The target is a domain or full chain of a transcriptional regulator from Bacteroidota, and the binder is a 118-residue nanobody. The site spans helices and strands, mixing an exposed tryptophan and aliphatic side chains with basic and polar ones.

Target sequence: MNTSHKPRTMTSTDNHRSCFDWGSNMQVIRKRNGEIAMTKSELVRFFGVTWRKLNYRLQTIMKSSNLHPDERCAGEEPVFINGQLKGYAPLYPLSIIIALSFLLSSTEAYLFRKYISRKLQTEAAIVTPIFLLGNTKN

Starting nanobody: QVQLQESGGGLVQAGGSLRLSCAASGYTSGIYYEGWYRQAPGKEREFVAAIDYDGDTEYADSVKGRFTISRDNAKNTVYLQMNSLKPEDTAVYYCAAELISSGPELYWGQGTQVTVSS

Structure prediction before any mutation:
């Protein structure tokens, strides 16, 4: 029995997932709508680290006995190489992405931690007219 | 089940070159990441070089400028070109790979001996 296999029907709707990316001024932006879910390849690019470094930290997180099953994986994403389907990569949820950001030392990880901290501190903020805020977001 | 087969090891004089190959077979959902590690007698296994499915590469500082990793997707084979070899490069070289559908688990080959004589 292959313990790494996941049914495709559980992940078939992930084309509406959102992901983090970088804006023109090194600000964190969120692309698309839906729940945050990112592949390892997207995380390597986003955090500006090597595959090996990201994988080492991900292994550390996955060894934690405190993770609930829904915290380990947010679905799957098809991977195409030269137009051919080669497999279905795991998608990682926001909780894992935040955990990774605290275990990585890149500038991108630092900026992401600041972004998340700011978002959490302003979660209950009252809606303010946009013209008073200008176009600076951080 | 994926199988990794290393080849190209052997005995070479210092300053010489070798090319290691790692052929993957036994299929699979495809390979996300492949790399080379080495272990000298009495030392811990250490990272040498890696390439991901997008072609991005990483090298240990001790081999930068001397070693080059490359991939032939048609043959499912990864190469490690080792130039300007030093006695310190003497080790068993292991191929490692991560499959697309797995978590962070690595599959390992059995290793190939590289010996650099002074």
């Amino acid at each position: 029995m292959n313990t790494s296999h996941k049914p495709r029907t559980m992940t078939s709707t992930d084309n509406h997932r959102s992901c983090f990316d970088w804006g023109s001024n090194m600000q964190v932006i969120r692309k698309r709508n839906g729940e945050i879910a990112m592949t390892k390849s997207e995380l390597v690019r986003f955090f500006g680290v090597t595959w090996r470094k990201l994988n080492y930290r991900l292994q550390t997180i996955m060894k934690s006995s405190n993770l609930h099953p829904d915290e380990r994986c947010a679905g799957e994403e098809p991977v195409f190489i030269n137009g051919q389907l080669k497999g279905y990569a795991p998608l990682y949820p926001l909780s894992i992405i935040i955990a990774l950001s605290f275990l990585l030392s890149s500038t991108e990880a630092y900026l992401f931690r600041k972004y998340i901290s700011r978002k959490l501190q302003t979660e209950a903020a009252i809606v303010t007219p946009i013209f008073l805020l200008g176009n600076t977001k951080n | 089940q994926v199988q990794l087969q290393e080849s190209g090891g052997g005995l070479v004089q210092a300053g010489g070159s070798l090319r290691l190959s790692c052929a993957a077979s036994g299929y699979t959902s495809g390979i996300y990441y492949e790399g080379w590690y080495r272990q000298a007698p009495g030392k811990e296994r250490e990272f040498v070089a890696a390439i991901d499915y997008d072609g991005d590469t990483e090298y240990a500082d001790s081999v930068k400028g001397r070693f080059t990793i490359s991939r032939d997707n048609a043959k499912n084979t990864v190469y490690l070109q080792m130039n300007s070899l030093k006695p310190e490069d003497t080790a068993v070289y292991y191929c490692a790979a991560e499959l697309i559908s797995s978590g962070p688990e690595l599959y390992w080959g059995q290793g190939t001996q590289v010996t650099v004589s002074s």

Numbering runs sequentially along each chain, without an antibody scheme. All structures and effects described here are model predictions, untested by experiment.

At the outset, the binder's Y32, Y33, D52 and E98 gather around target W51, while its F47 and E58 meet target R52. Binder G30, Y53 and I100 lie against the target's strands, and binder P104 reaches the helix bearing N55 and Q59. Each variant is made from, and compared with, the best design so far; swaps always refer to the binder.

With I100→N, predicted binding is far weaker, and the swap is dropped. In CDR3, the isoleucine rests on target V79, K86, G87, Y88 and A89. The variant has no reliable pose, probably because a polar amide is a poor substitute for hydrocarbon on this strand surface.

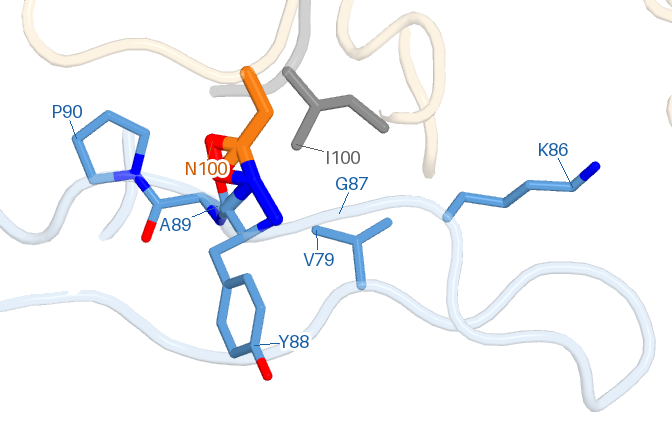
I100→N near target V79 and K86 to P90, with the old side chain gray, the new one orange and target residues blue. Only one of the repeated predictions is pictured each time, with dashes for its possible hydrogen bonds; a bond that most other predictions lack is treated as absent in the text.

The CDR1 pair G30→R + Y32→F is computed to be highly unfavorable and is discarded. Originally, the glycine makes a backbone-to-backbone hydrogen bond with target K86, and the tyrosine lies against target W51 and A89. No dependable pose emerges, so the added bulk and the missing hydroxyl cannot be judged separately.

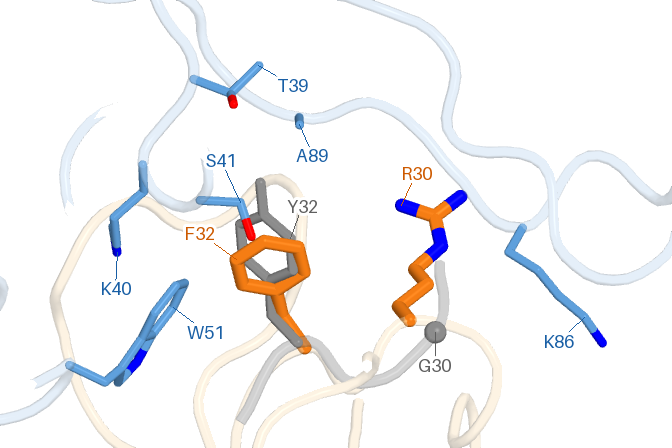
G30→R + Y32→F with target K40, S41, W51, K86 and A89.

D52→N + E58→S, in CDR2, is predicted to impair binding severely and is also set aside. The aspartate contacts target W51; the glutamate hydrogen-bonds to target T50 and forms a salt bridge with target R52. Serine cannot supply that charge, a plausible cause, although the new pose is too uncertain to confirm it.

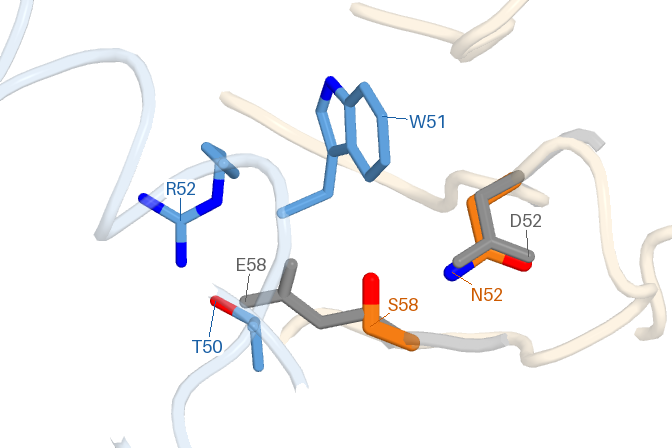
D52→N + E58→S laid onto the earlier design's pose, beside target T50, W51 and R52.

P104→I leaves predicted affinity about the same, so proline stays. The isoleucine lies along target N55, L58 and Q59, and binder G103 gains a backbone hydrogen bond to target K40. However, the proline's backbone bonds to target N55 and Q59 disappear, and the gains and losses may cancel.

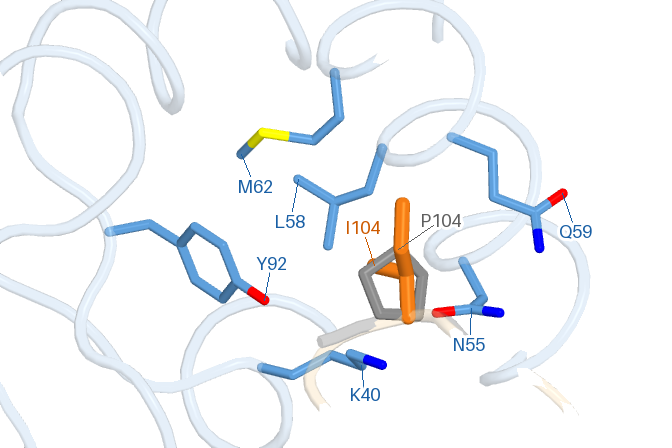
P104→I among target K40, N55, L58, Q59 and M62.

The D52→T variant is predicted to bind more tightly and becomes the best design so far. Both side chains touch target W51, so the contacts alone do not explain the gain. A compact, uncharged threonine may cost less to shield from water beside an indole ring than a carboxylate does.

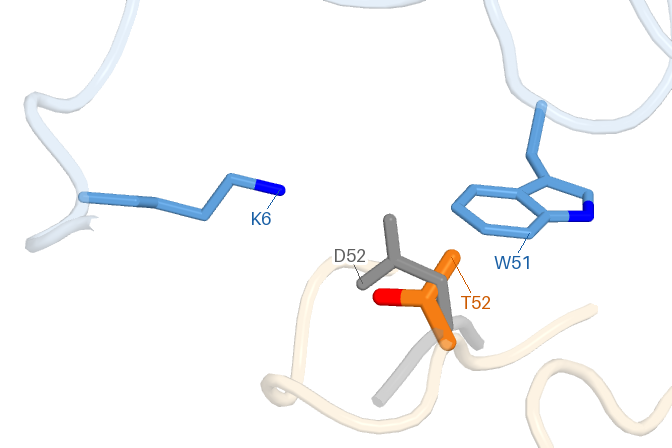
D52→T with target K6 and W51.

For T52→L + S101→V, predicted affinity is much lower, and neither swap is kept. Leucine still meets target W51, but valine lacks the hydroxyl with which serine bonds to the backbone of target Y88, and it only grazes that residue. Binder E58 also shifts, trading its bond to target T50 and salt bridge with target R52 for bonds to the target backbone.

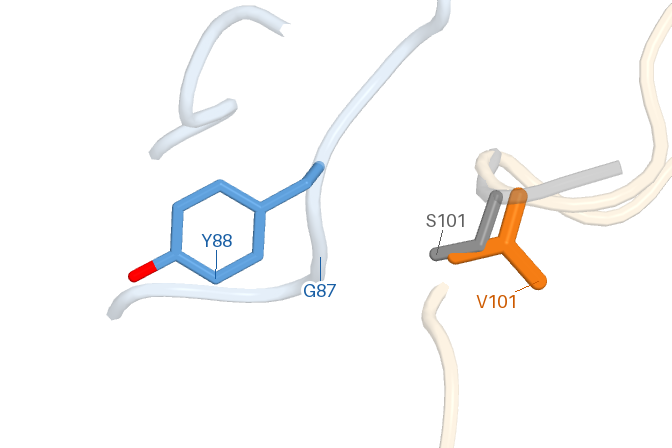
S101→V beside target G87 and Y88.

Y33→F + Y53→R is computed to be strongly unfavorable and is rejected. Phenylalanine keeps the contact with target W51 and adds target R52. Arginine retains only target I81, whereas Y53 also covers target S41, W51 and V79 and hydrogen-bonds to S41. The bond from binder G30 to target K86 goes too, suggesting that a flexible, charged chain fills this space less well than a ring.

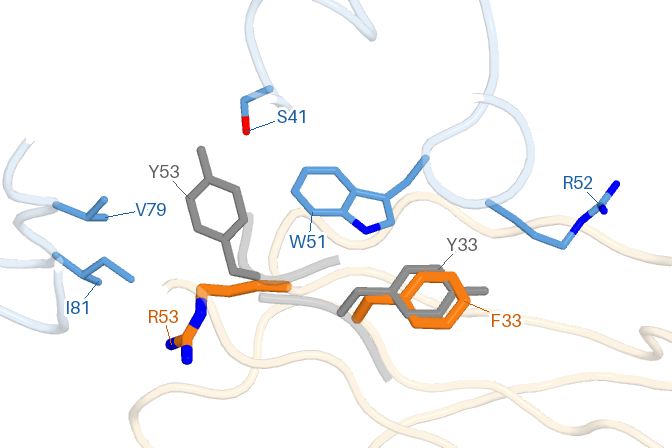
Y33→F + Y53→R with target S41, W51, R52, V79 and I81.

Predicted binding is far weaker with E98→R + I100→F, which is not carried forward. The glutamate pairs with target K40 and hydrogen-bonds to target W51. Arginine would bring like charges together, and phenylalanine might crowd the isoleucine's place on the strands, but without a trustworthy pose both remain conjectures.

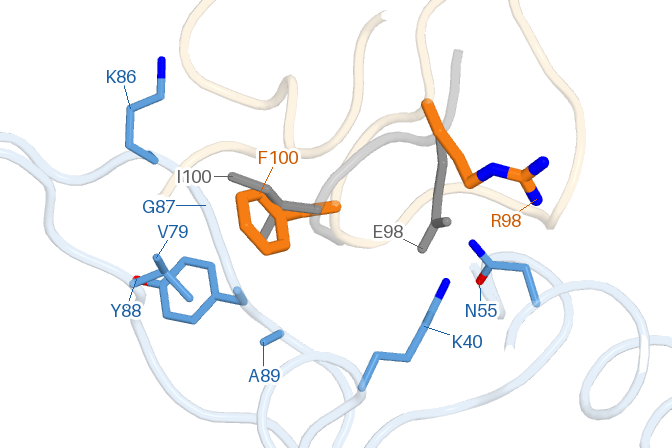
E98→R + I100→F near target K40, N55, V79 and K86 to A89.

P104→V + E105→D is predicted to improve binding, giving a new best design so far. Valine keeps the backbone bonds to target N55 and Q59 and the contacts that proline now makes with target L58, Q59 and M62, and adds packing against N55. Binder G103 again bonds to target K40, while position 105 goes from brushing target Q59 to no lasting contact. Valine may fit this helix better than the longer isoleucine, though the aspartate could share the credit.

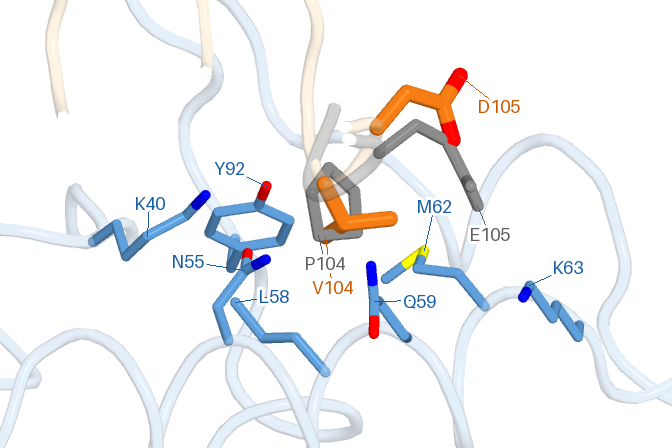
P104→V + E105→D along target K40, N55, L58, Q59 and M62.

With Y33→E + G103→H, predicted affinity is lower, and the pair is dropped. Glutamate still touches target W51. Histidine preserves the backbone bond to target K40, reaches target P90 and Y92, and hydrogen-bonds to the latter. Yet binder V104 loses both backbone bonds to the helix, which, along with a charge placed beside the tryptophan, may outweigh the new contacts.

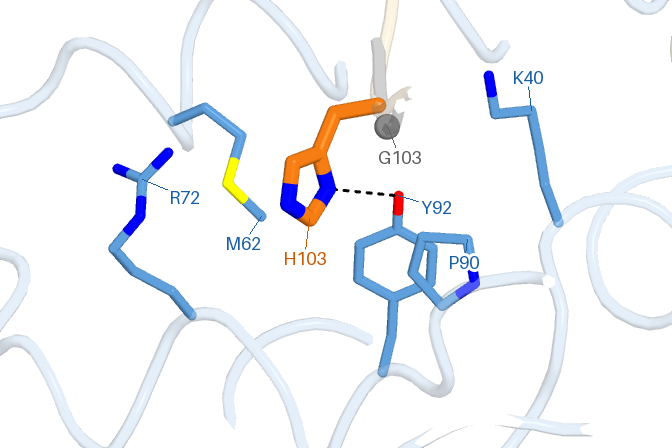
G103→H with target K40, M62, P90 and Y92.

G30→T is predicted to bind more weakly, so glycine remains. The backbone hydrogen bond to target K86 gives way to glancing contact with target I81 and K86. Having no side chain probably lets CDR1 approach the strand closely enough to pair with it.

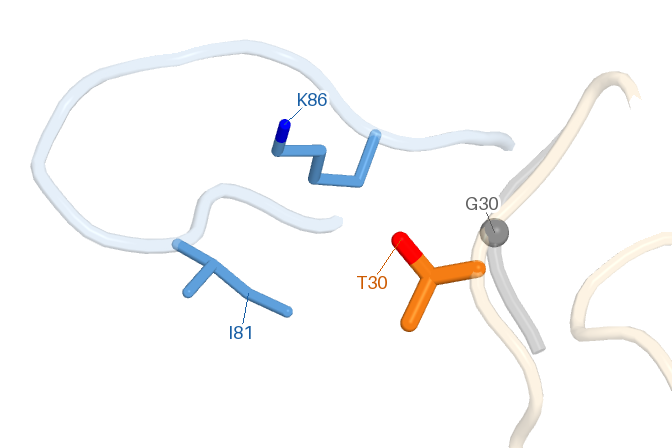
G30→T beside target I81 and K86.

Predicted binding is stronger for D56→N + L106→K, and this becomes the best design so far. Position 56 has no persistent target contact before or after, and the lysine merely skims target N55, which the leucine does not steadily touch. Elsewhere, binder Y32 gains contact with target K40 and S41, and binder E98 bonds to target N55. The benefit may be indirect and cannot be assigned to either swap.

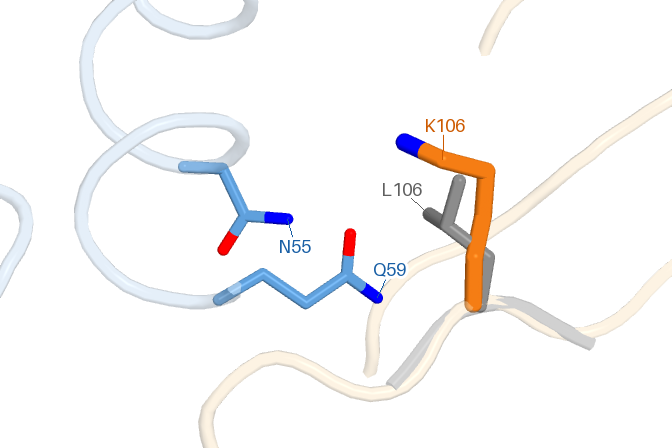
L106→K near target N55 and Q59.

Y32→F + E98→D is predicted to impair binding greatly and is discarded. Phenylalanine keeps target W51 but loses K40, S41 and A89. The shorter aspartate still bonds to target W51, but no longer reaches K40 or N55, and binder Y53 lets go of target S41. Even these conservative swaps seem to upset a network that depends on exact reach.

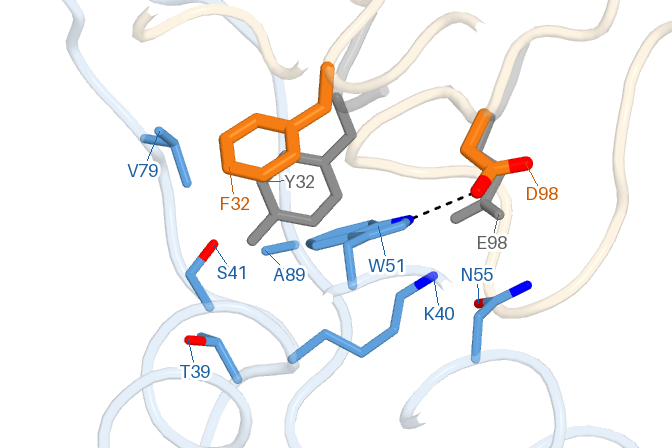
Y32→F + E98→D with target K40, S41, W51, N55 and A89.

Enlarging two side chains through Y32→W + T52→F gives much lower predicted affinity, and neither is retained. Both new rings touch target W51, but the tryptophan exchanges target K40, S41 and A89 for V79. Binder Y53 loses target S41 and W51, as though the extra bulk pushes it aside.

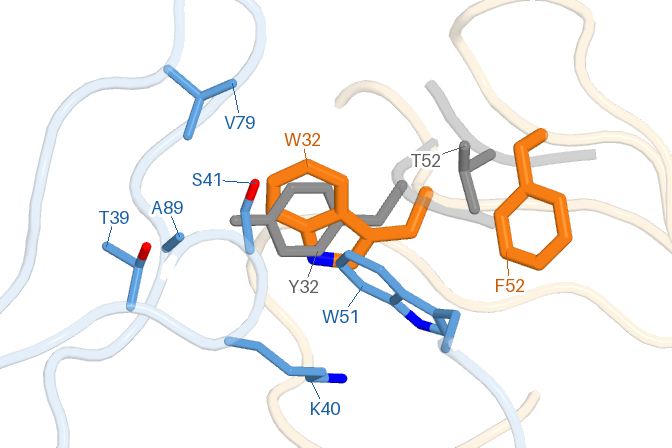
Y32→W + T52→F around target K40, S41, W51, V79 and A89.

G30→S + I100→L is computed to be very unfavorable and is left behind. Glycine and isoleucine both engage the target strand at K86, and their replacements yield no credible pose. Leucine is as hydrophobic as isoleucine but branches differently, so shape may matter, although the serine could be responsible.

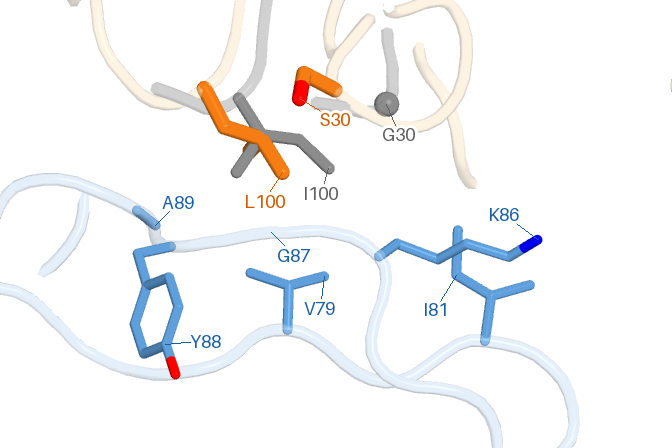
G30→S + I100→L near target V79, I81 and K86 to A89.

The Y33→L + G103→E variant is predicted to bind far more weakly and is not adopted. It replaces a ring lying against target W51 and adds a charged side chain where glycine's backbone bonds to target K40. Either change might disturb the fit, but the pose is too uncertain to tell.

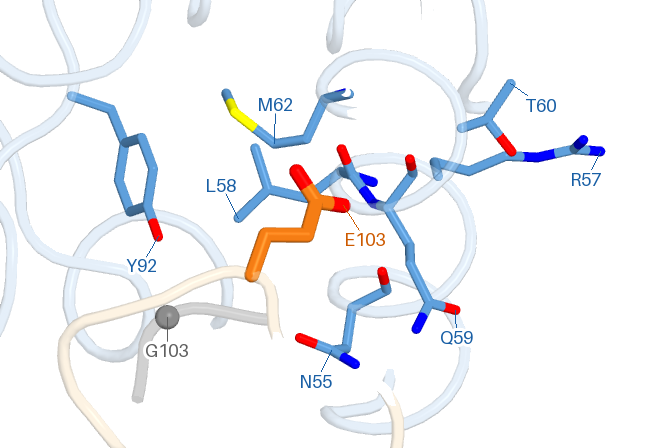
G103→E laid onto the earlier design's pose, near target N55, L58, Q59, M62 and Y92.

For G30→P + Y32→H, predicted binding is much weaker, and the pair is rejected. Proline touches target K86 but, lacking an amide hydrogen and glycine's flexibility, makes no backbone bond to it. Histidine holds only target W51, while binder T52 loses W51 and binder Y53 loses target S41. The disturbance appears to spread from CDR1 into CDR2.

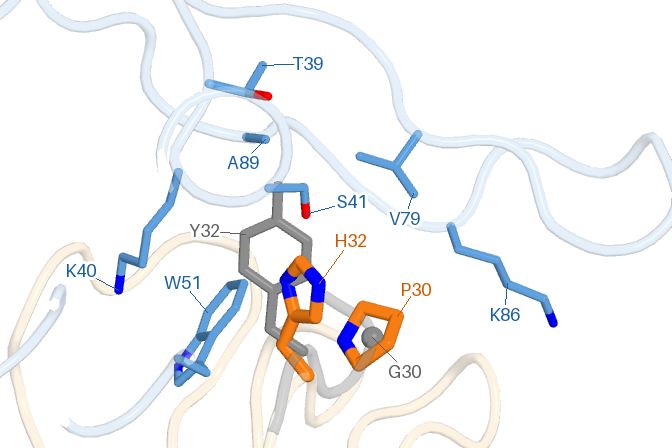
G30→P + Y32→H with target K40, S41, W51, K86 and A89.

On its own, Y32→L is predicted to impair binding sharply, so tyrosine stays. Leucine touches target W51 but gives up K40, S41 and A89. Binder Y53 also loses target W51, and binder V104 loses its backbone bond to target N55. The tyrosine's length and flat ring seem to help seat the other loops.

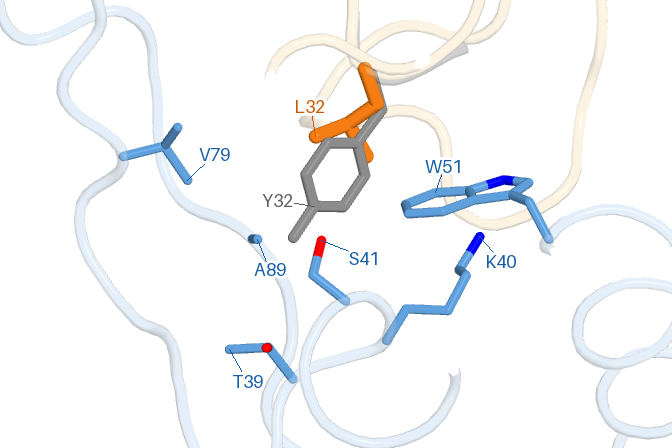
Y32→L among target K40, S41, W51 and A89.

The best design overall carries D52→T + D56→N + P104→V + E105→D + L106→K. Its modelled interface is confident, and its predicted binding is far stronger than that of the starting nanobody.

Final nanobody: QVQLQESGGGLVQAGGSLRLSCAASGYTSGIYYEGWYRQAPGKEREFVAAITYDGNTEYADSVKGRFTISRDNAKNTVYLQMNSLKPEDTAVYYCAAELISSGVDKYWGQGTQVTVSS

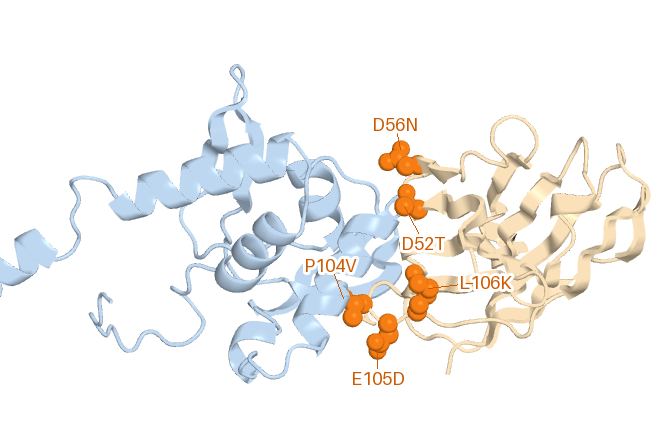
The whole final complex, with the target pale blue, the binder pale orange and side chains that differ from the start as orange spheres.

The predictions favor a binder that surrounds target W51 with tyrosines at 32, 33 and 53 and a compact, neutral threonine at 52. On the target's strands they favor glycine at binder position 30 for backbone pairing and isoleucine at 100 for hydrophobic cover. Binder glutamates at 58 and 98 answer target R52 and K40, with binder F47 also against R52. Along the target helix from N55 to M62, the preferred arrangement is valine at binder position 104, its backbone bonds intact, next to glycine at 103.

The clearest things to avoid, each computed as a single swap, are threonine at 30, leucine at 32 and asparagine at 100. Paired swaps argue less directly against bulk at 52, a side chain at 103, removing the hydroxyl at 101, replacing the tyrosines, and shortening or reversing the charge of either glutamate. Peripheral positions 56, 105 and 106 leave room for change, provided that the hydrogen bonds and salt bridges at the center survive.